# Nanobody variants against an ABM domain-containing protein

The target is an ABM domain-containing protein.

Target sequence: MKISNPDWILMANLTIVAHINAKEDQVELVKSELLKLIPPTLKEEGCLNYDLHQDNENPAHFMFYENWESRELWQQHSAGQPLKDFGAATEGAVEGIQIHEMTQIV

Starting nanobody, numbered sequentially along the chain: DVQLVESGGGLVQAGGSLRLSCAASGFTVKISIMYWGRQAPGKGREWVSGINGSEGRIAYASSVKGRFTISRDNAKNTLYLQMNNLKPEDTALYYCAKLVRRARGYYDYWGQGTQVTVSS

Here is the predicted structure of the unmutated complex.
Amino acid sequence: MKISNPDWILMANLTIVAHINAKEDQVELVKSELLKLIPPTLKEEGCLNYDLHQDNENPAHFMFYENWESRELWQQHSAGQPLKDFGAATEGAVEGIQIHEMTQIV
Amino acid sequence: DVQLVESGGGLVQAGGSLRLSCAASGFTVKISIMYWGRQAPGKGREWVSGINGSEGRIAYASSVKGRFTISRDNAKNTLYLQMNNLKPEDTALYYCAKLVRRARGYYDYWGQGTQVTVSS
Repeated sequence: MKISNPDWILMANLTIVAHINAKEDQVELVKSELLKLIPPTLKEEGCLNYDLHQDNENPAHFMFYENWESRELWQQHSAGQPLKDFGAATEGAVEGIQIHEMTQIV
Repeated sequence: DVQLVESGGGLVQAGGSLRLSCAASGFTVKISIMYWGRQAPGKGREWVSGINGSEGRIAYASSVKGRFTISRDNAKNTLYLQMNNLKPEDTALYYCAKLVRRARGYYDYWGQGTQVTVSS
């Protein structure tokens, strides 16, 4: 379908920066489970991007950079089965998760 | 599971008004990207007006700005198009749509549409 005024549609409403710190001996498990999140998330309504990063100086530190159409659609993602499966599969393997909800300025 | 049912079309004289309704089910109108489009006989589809997400950002095609008003009733899960000062060139099948945005692009769900005919 052609959209003749894309500016009102393409504007991201919510940016998420999520940091995941794996335990030192669990890095490959956490990485493999984080990778499993990507295909289903990219298919979710409102997910505009879902980019996973690994810290070059700390391989146990991962970061998602995400943009979502709305906070409500991000909340549906947050409560979804893929993240519940991630939590179960990495029980005891993650030292911490820090999530920042941000508004894009430019 | 997504369903969109338009109503409120009809025959109206130029200068008249109509209000179109779009009853939605299978999703929440309040948080959705929705729009009205129209298609006149023998012509392509034309985007008319849209409303985006919970913030309710609204846009109009230049041909209808100032005459048409998009709105929604979140409690009834319904989208509206108030059409004032109708002209014969507004004659078309009007449909509402839900736009689904994903990382790899867009796709739409459409209703069957409701006919608006404006006589001179």

All structures and outcomes here are computed predictions, not experimental measurements.

## The CDR2 and CDR3 loops

Round 1 pairs Glu55Arg in CDR2 with Asp108Glu in CDR3, giving a poorer predicted binder than the starting baseline. Originally, Glu55 only grazes target Asn13, and Asp108 target Met1. The variant cannot be placed reliably, so neither change can be singled out.

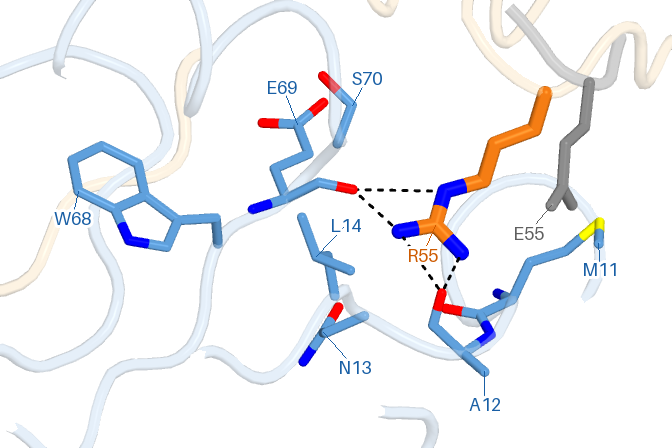
Glu55Arg near target Ala12 and Asn13, with the old side chain gray, the new one orange and target residues blue. Only one of the repeated predictions is pictured each time, with dashes for its possible hydrogen bonds; the description keeps to bonds found in a majority of the models.

Round 2 tries Asn52Tyr in CDR2 and Ala103Phe in CDR3. The result is a poorer predicted binder. In the baseline, Asn52 rests against target Trp8, and Ala103 shares a backbone hydrogen bond with target Cys47. Aromatic rings may crowd these spots, though the new pose is uncertain.

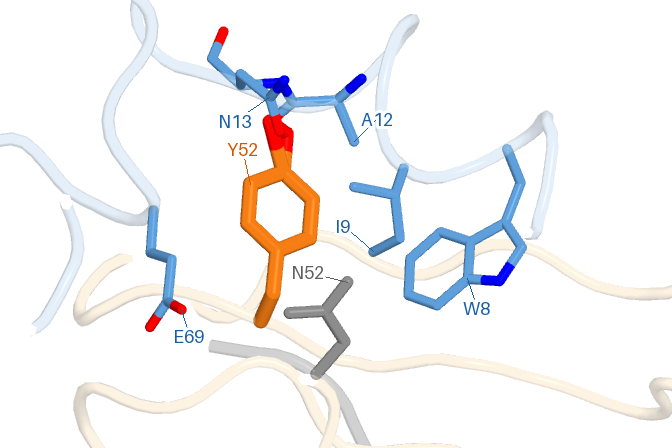
Asn52Tyr beside target Trp8 and Ile9.

In round 3, Ser54Gly in CDR2 and Arg101Lys in CDR3 make a poorer predicted binder. Ser54 hydrogen-bonds to target Glu72, while Arg101 touches target Ile9 and Leu48 and bonds to the backbones of Leu10 and Gly46. No reliable pose emerges, but losing either the hydroxyl or arginine's broad hydrogen-bonding head could matter.

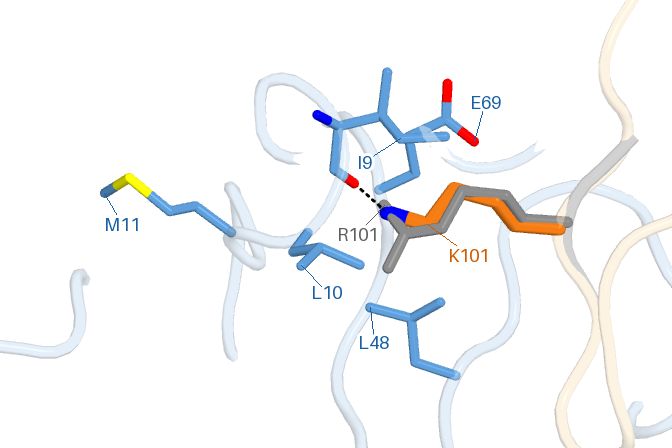
Arg101Lys among target Ile9, Leu10 and Leu48.

Round 4 combines Gly50Gln in CDR2 with Arg101Tyr and yields a poorer predicted binder, its placement unresolved. Gly50 skims target Trp8, perhaps leaving little room for a side chain. Tyrosine may also be unable to reproduce Arg101's bond to the backbone of target Leu10.

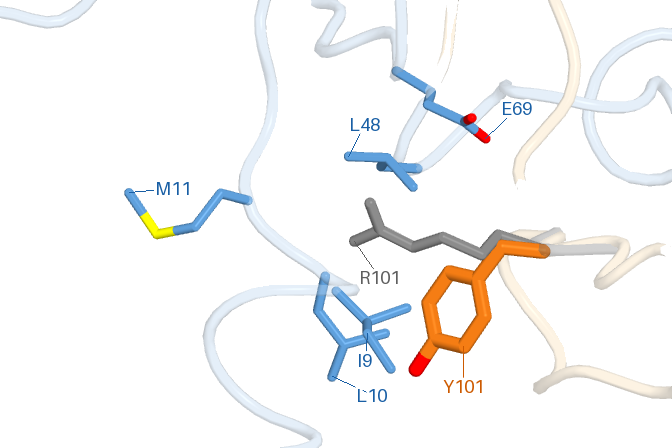
Arg101Tyr near target Leu10, Leu48 and Glu69.

Round 5, Arg102Trp in CDR3, gives about as good a predicted binder as the baseline, which stays. Arginine brushes target residues 42–45 and Cys47, whereas tryptophan leans on Lys43. Binder Arg101 gains a salt bridge to target Glu69, without evident net benefit.

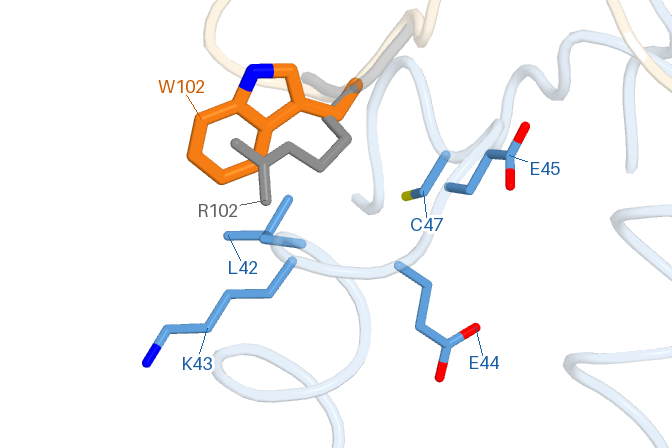
Arg102Trp alongside target Lys43, Glu44 and Glu45.

## Around target Trp8 and Glu72

Round 6 makes the single CDR2 change Asn52Ala, producing a better predicted binder that becomes the baseline. Alanine keeps the contact with target Trp8. Binder Trp47 picks up target Ile3, while binder Leu99 leaves target Ile9. A small methyl group plausibly suits the tryptophan ring better than a polar amide, which is costly to strip of water.

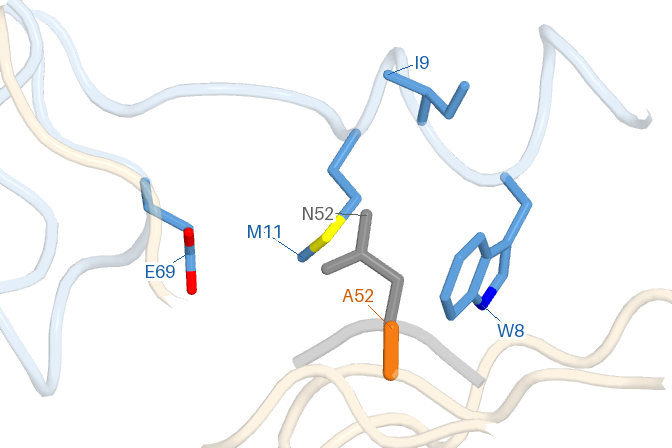
Asn52Ala beside target Trp8 and Ile9.

Round 7 introduces Met34Phe in CDR1 and Ala52Ile, and the variant is a far poorer predicted binder. Beforehand, Ala52 sits against target Trp8, which Met34 scarcely reaches. Crowding at position 52 would fit the tyrosine result too, but both variants carry a second change and lack a dependable pose.

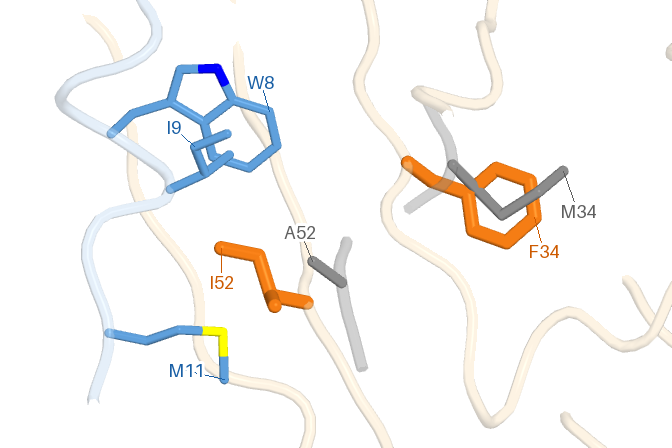
Ala52Ile and Met34Phe near target Trp8, Ile9 and Met11.

With Ile31Arg in CDR1 and Ile51Phe in CDR2, round 8 gives a much poorer predicted binder. Baseline Ile31 lies against target Glu72, and Ile51 is marginal to target Trp8. Although arginine could in principle pair with the glutamate, no convincing complex forms; either larger residue might disturb its loop.

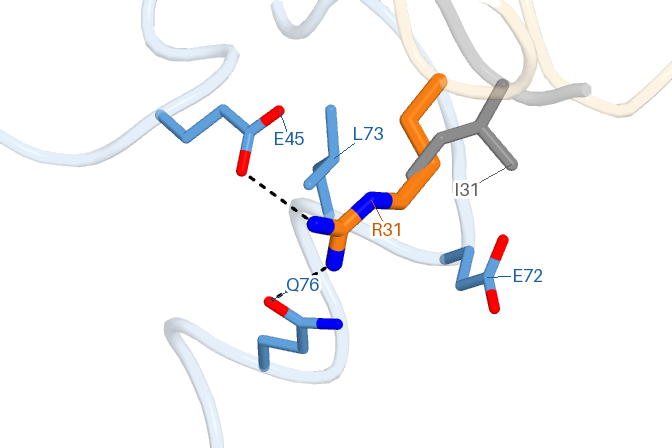
Ile31Arg near target Glu72, Leu73 and Gln76.

## Charged positions in CDR1 and CDR3

Round 9 tests Lys30Arg in CDR1 with Tyr106Glu in CDR3. This is a better predicted binder, and both changes carry forward. Neither old residue has a steady target contact. Now Arg30 just reaches target Glu72, and Glu106 forms a salt bridge with target Lys2. Binder Trp47 gains target Pro6, while binder Ile33 and Tyr35 lose target Trp8. Charge matching may help at either site.

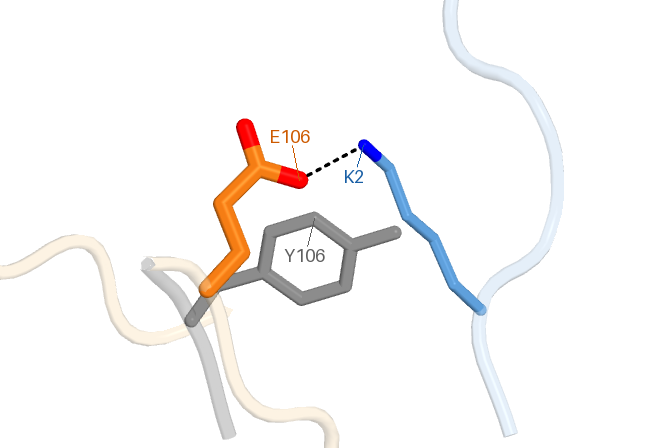
Tyr106Glu beside target Lys2.

Round 10 brings Tyr35Arg in CDR1 and Lys98Glu in CDR3, making a far poorer predicted binder with no trustworthy pose. In the baseline, Tyr35 contacts target Ile3, and Lys98 forms a salt bridge with target Glu45. Setting a charge beside isoleucine and facing one acid with another are both plausible costs.

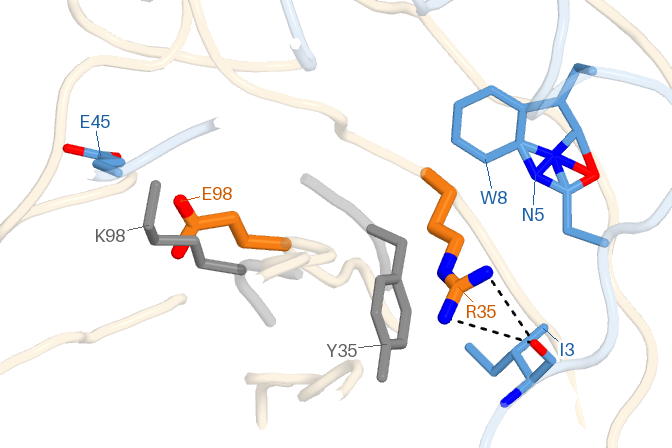
Tyr35Arg and Lys98Glu with target Ile3, Trp8 and Glu45.

In round 11, Glu106Val leaves the design a comparable predicted binder, and the baseline keeps glutamate. The salt bridge to target Lys2 fades to a faint contact. Binder Ile33 regains target Trp8 and binder Arg57 bonds to the target's Leu10 backbone, while contacts from binder Trp47 to target Pro6 and binder Arg101 to target Leu48 disappear. The bridge seems dispensable, or these shifts compensate for it.

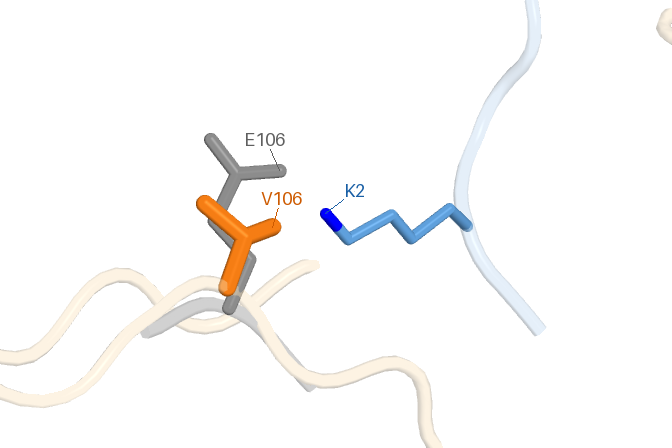
Glu106Val beside target Lys2.

Round 12 couples Arg30Tyr with Arg101His, and a much poorer predicted binder results. Arg30 only grazes target Glu72, but Arg101 lies against target Leu48 and shares a backbone hydrogen bond with Gly46. The new pose is unclear. Lysine, tyrosine and histidine at 101 all accompany losses, suggesting a preference for arginine, though none is tested alone.

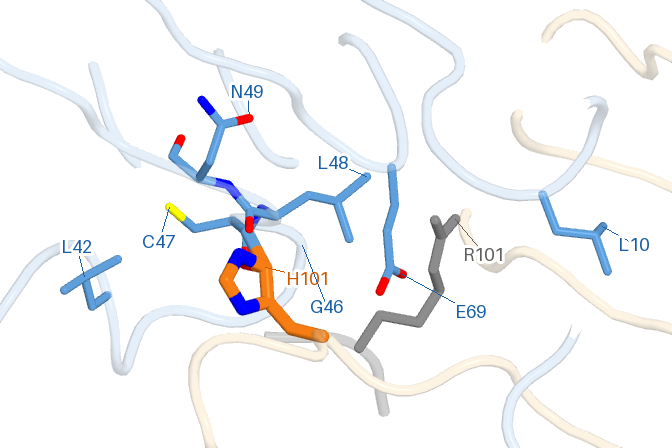
Arg101His among target Gly46, Leu48 and Glu69.

## The target's Leu42–Leu48 stretch and the binder's loops

Round 13 joins Ile51Leu in CDR2 to Arg102Thr in CDR3, giving a far better predicted binder and a new baseline. Position 51 remains marginal to target Trp8. Arg102's hydrogen bond to the target's Lys43 backbone gives way to threonine nestling against Lys43 and Glu44. Binder Ala103 adds a backbone hydrogen bond with target Leu42 and close contact with Cys47.

Elsewhere, binder Arg30 gains a salt bridge to target Glu72 as binder Glu106 loses its bridge to target Lys2. The shorter threonine may let CDR3 settle closer, but its effect cannot be separated from that of Leu51.

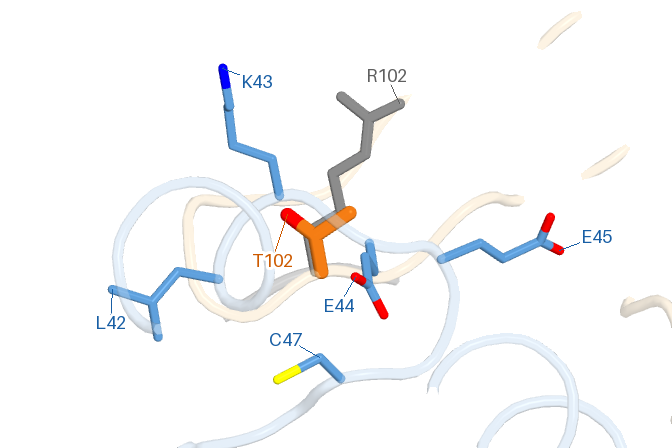
Arg102Thr alongside target Leu42, Lys43 and Glu44.

Round 14, Ile31Leu in CDR1 plus Glu106Asp in CDR3, produces a far poorer predicted binder. Leu31 keeps target Glu72 and adds Leu73, and Asp106 forms a salt bridge with target Lys2. However, the pose shifts: target Glu45 loses binder Lys98 and Val100 and hydrogen-bonds to binder Thr28, while target Glu69 trades binder Ile33 for Lys98. This rearrangement may outweigh the local gains.

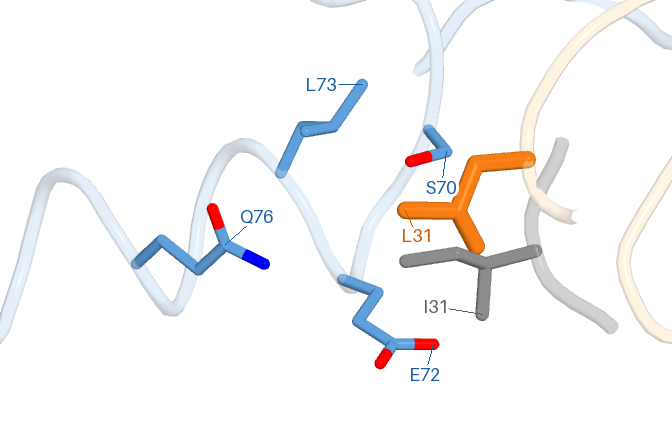
Ile31Leu near target Glu72 and Leu73.

Round 15 applies Glu55Arg alone, and the design is a much poorer predicted binder that cannot be placed reliably. Glu55 merely brushes target Ala12, so contacts do not explain the cost of this CDR2 charge reversal.

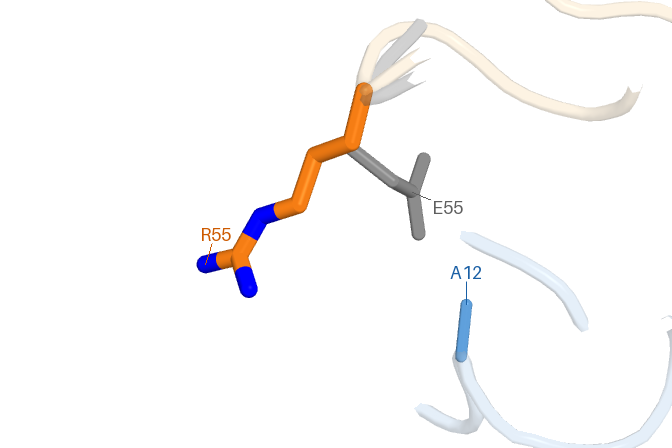
Glu55Arg near target Ala12, with the variant laid onto the earlier design's pose.

In round 16, Gly50Lys in CDR2 and Arg104Tyr in CDR3 yield a far poorer predicted binder. Lys50 presses on target Trp8, which glycine only skims, and binder Ala52 loses that contact. Tyr104 touches target Leu42 and Lys43 but lacks Arg104's backbone hydrogen bond to Leu42. Binder Thr102 and Ala103 lose target Glu44 and Leu48, respectively. The new side chains appear to gain contact at their neighbors' expense.

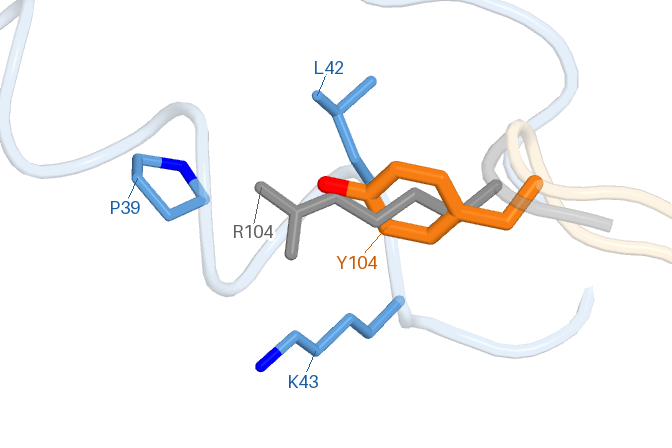
Arg104Tyr near target Pro39, Leu42 and Lys43.

Round 17 tries Arg57Tyr in CDR2 and Ala103Tyr in CDR3; together they make a much poorer predicted binder. Position 57 goes from glancing contacts to resting on target Leu10 and Met11. Tyr103 keeps the backbone bond to target Cys47 but loses the one to Leu42, along with alanine's snug fit against Cys47 and Leu48. Binder Arg104 also releases target Leu42, and binder Thr102 target Glu44. As with phenylalanine, a ring at 103 may be too large.

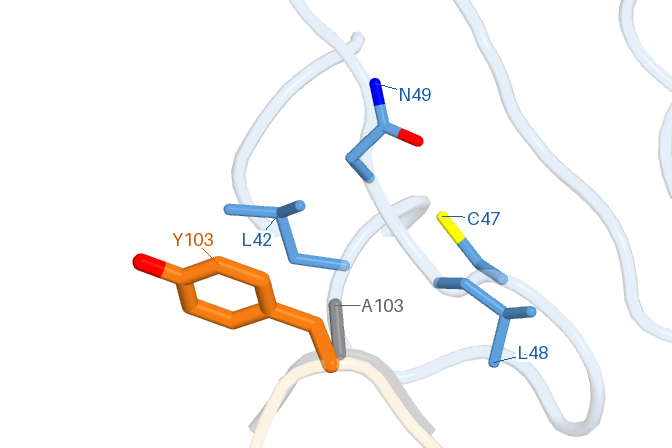
Ala103Tyr among target Leu42, Cys47 and Leu48.

Round 18 removes a CDR3 hydroxyl with Tyr107Phe, giving a poorer predicted binder. Neither residue steadily touches the target, and binder Tyr35 and Trp47 both gain contact with target Met1. The contacts leave the decline unexplained.

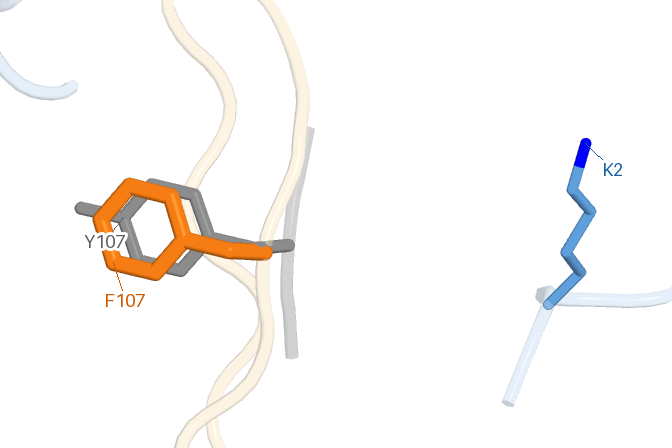
Tyr107Phe with target Lys2.

## The interface as a whole

The best design comes from round 13 and carries Lys30Arg, Ile51Leu, Asn52Ala, Arg102Thr and Tyr106Glu. It is a far better predicted binder than the start, with an interface modelled at moderate confidence.

Final sequence: DVQLVESGGGLVQAGGSLRLSCAASGFTVRISIMYWGRQAPGKGREWVSGLAGSEGRIAYASSVKGRFTISRDNAKNTLYLQMNNLKPEDTALYYCAKLVRTARGEYDYWGQGTQVTVSS

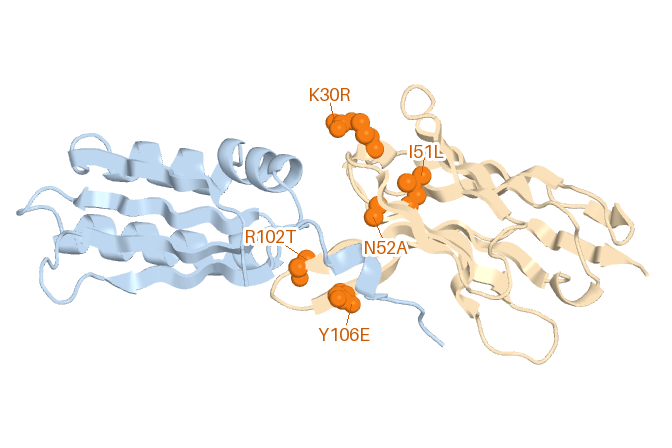
The final complex, with the target pale blue, the binder pale orange and side chains that differ from the start as orange spheres.

The predictions favor a CDR3 lying close along the target, with binder residues 101, 103 and 104 making backbone hydrogen bonds to target Gly46, Cys47 and Leu42. Arginine appears to suit 101, reaching target Leu48 and Glu69, alongside compact residues at 102 and 103 and a positive Lys98 facing target Glu45.

At target Trp8, they favor a small, nonpolar residue at binder position 52, supported by Ala59 and framework Trp47. Binder Tyr35 covers target Ile3. Target Glu72 takes a positive charge from binder Arg30, nonpolar contact from Ile31 and a hydrogen bond from Ser54.

The predictions disfavor Glu55Arg and Tyr107Phe individually. Paired changes also suggest avoiding bulk at binder positions 50, 52 and 103, an acid at 98, and replacements for Ile31 or Arg101.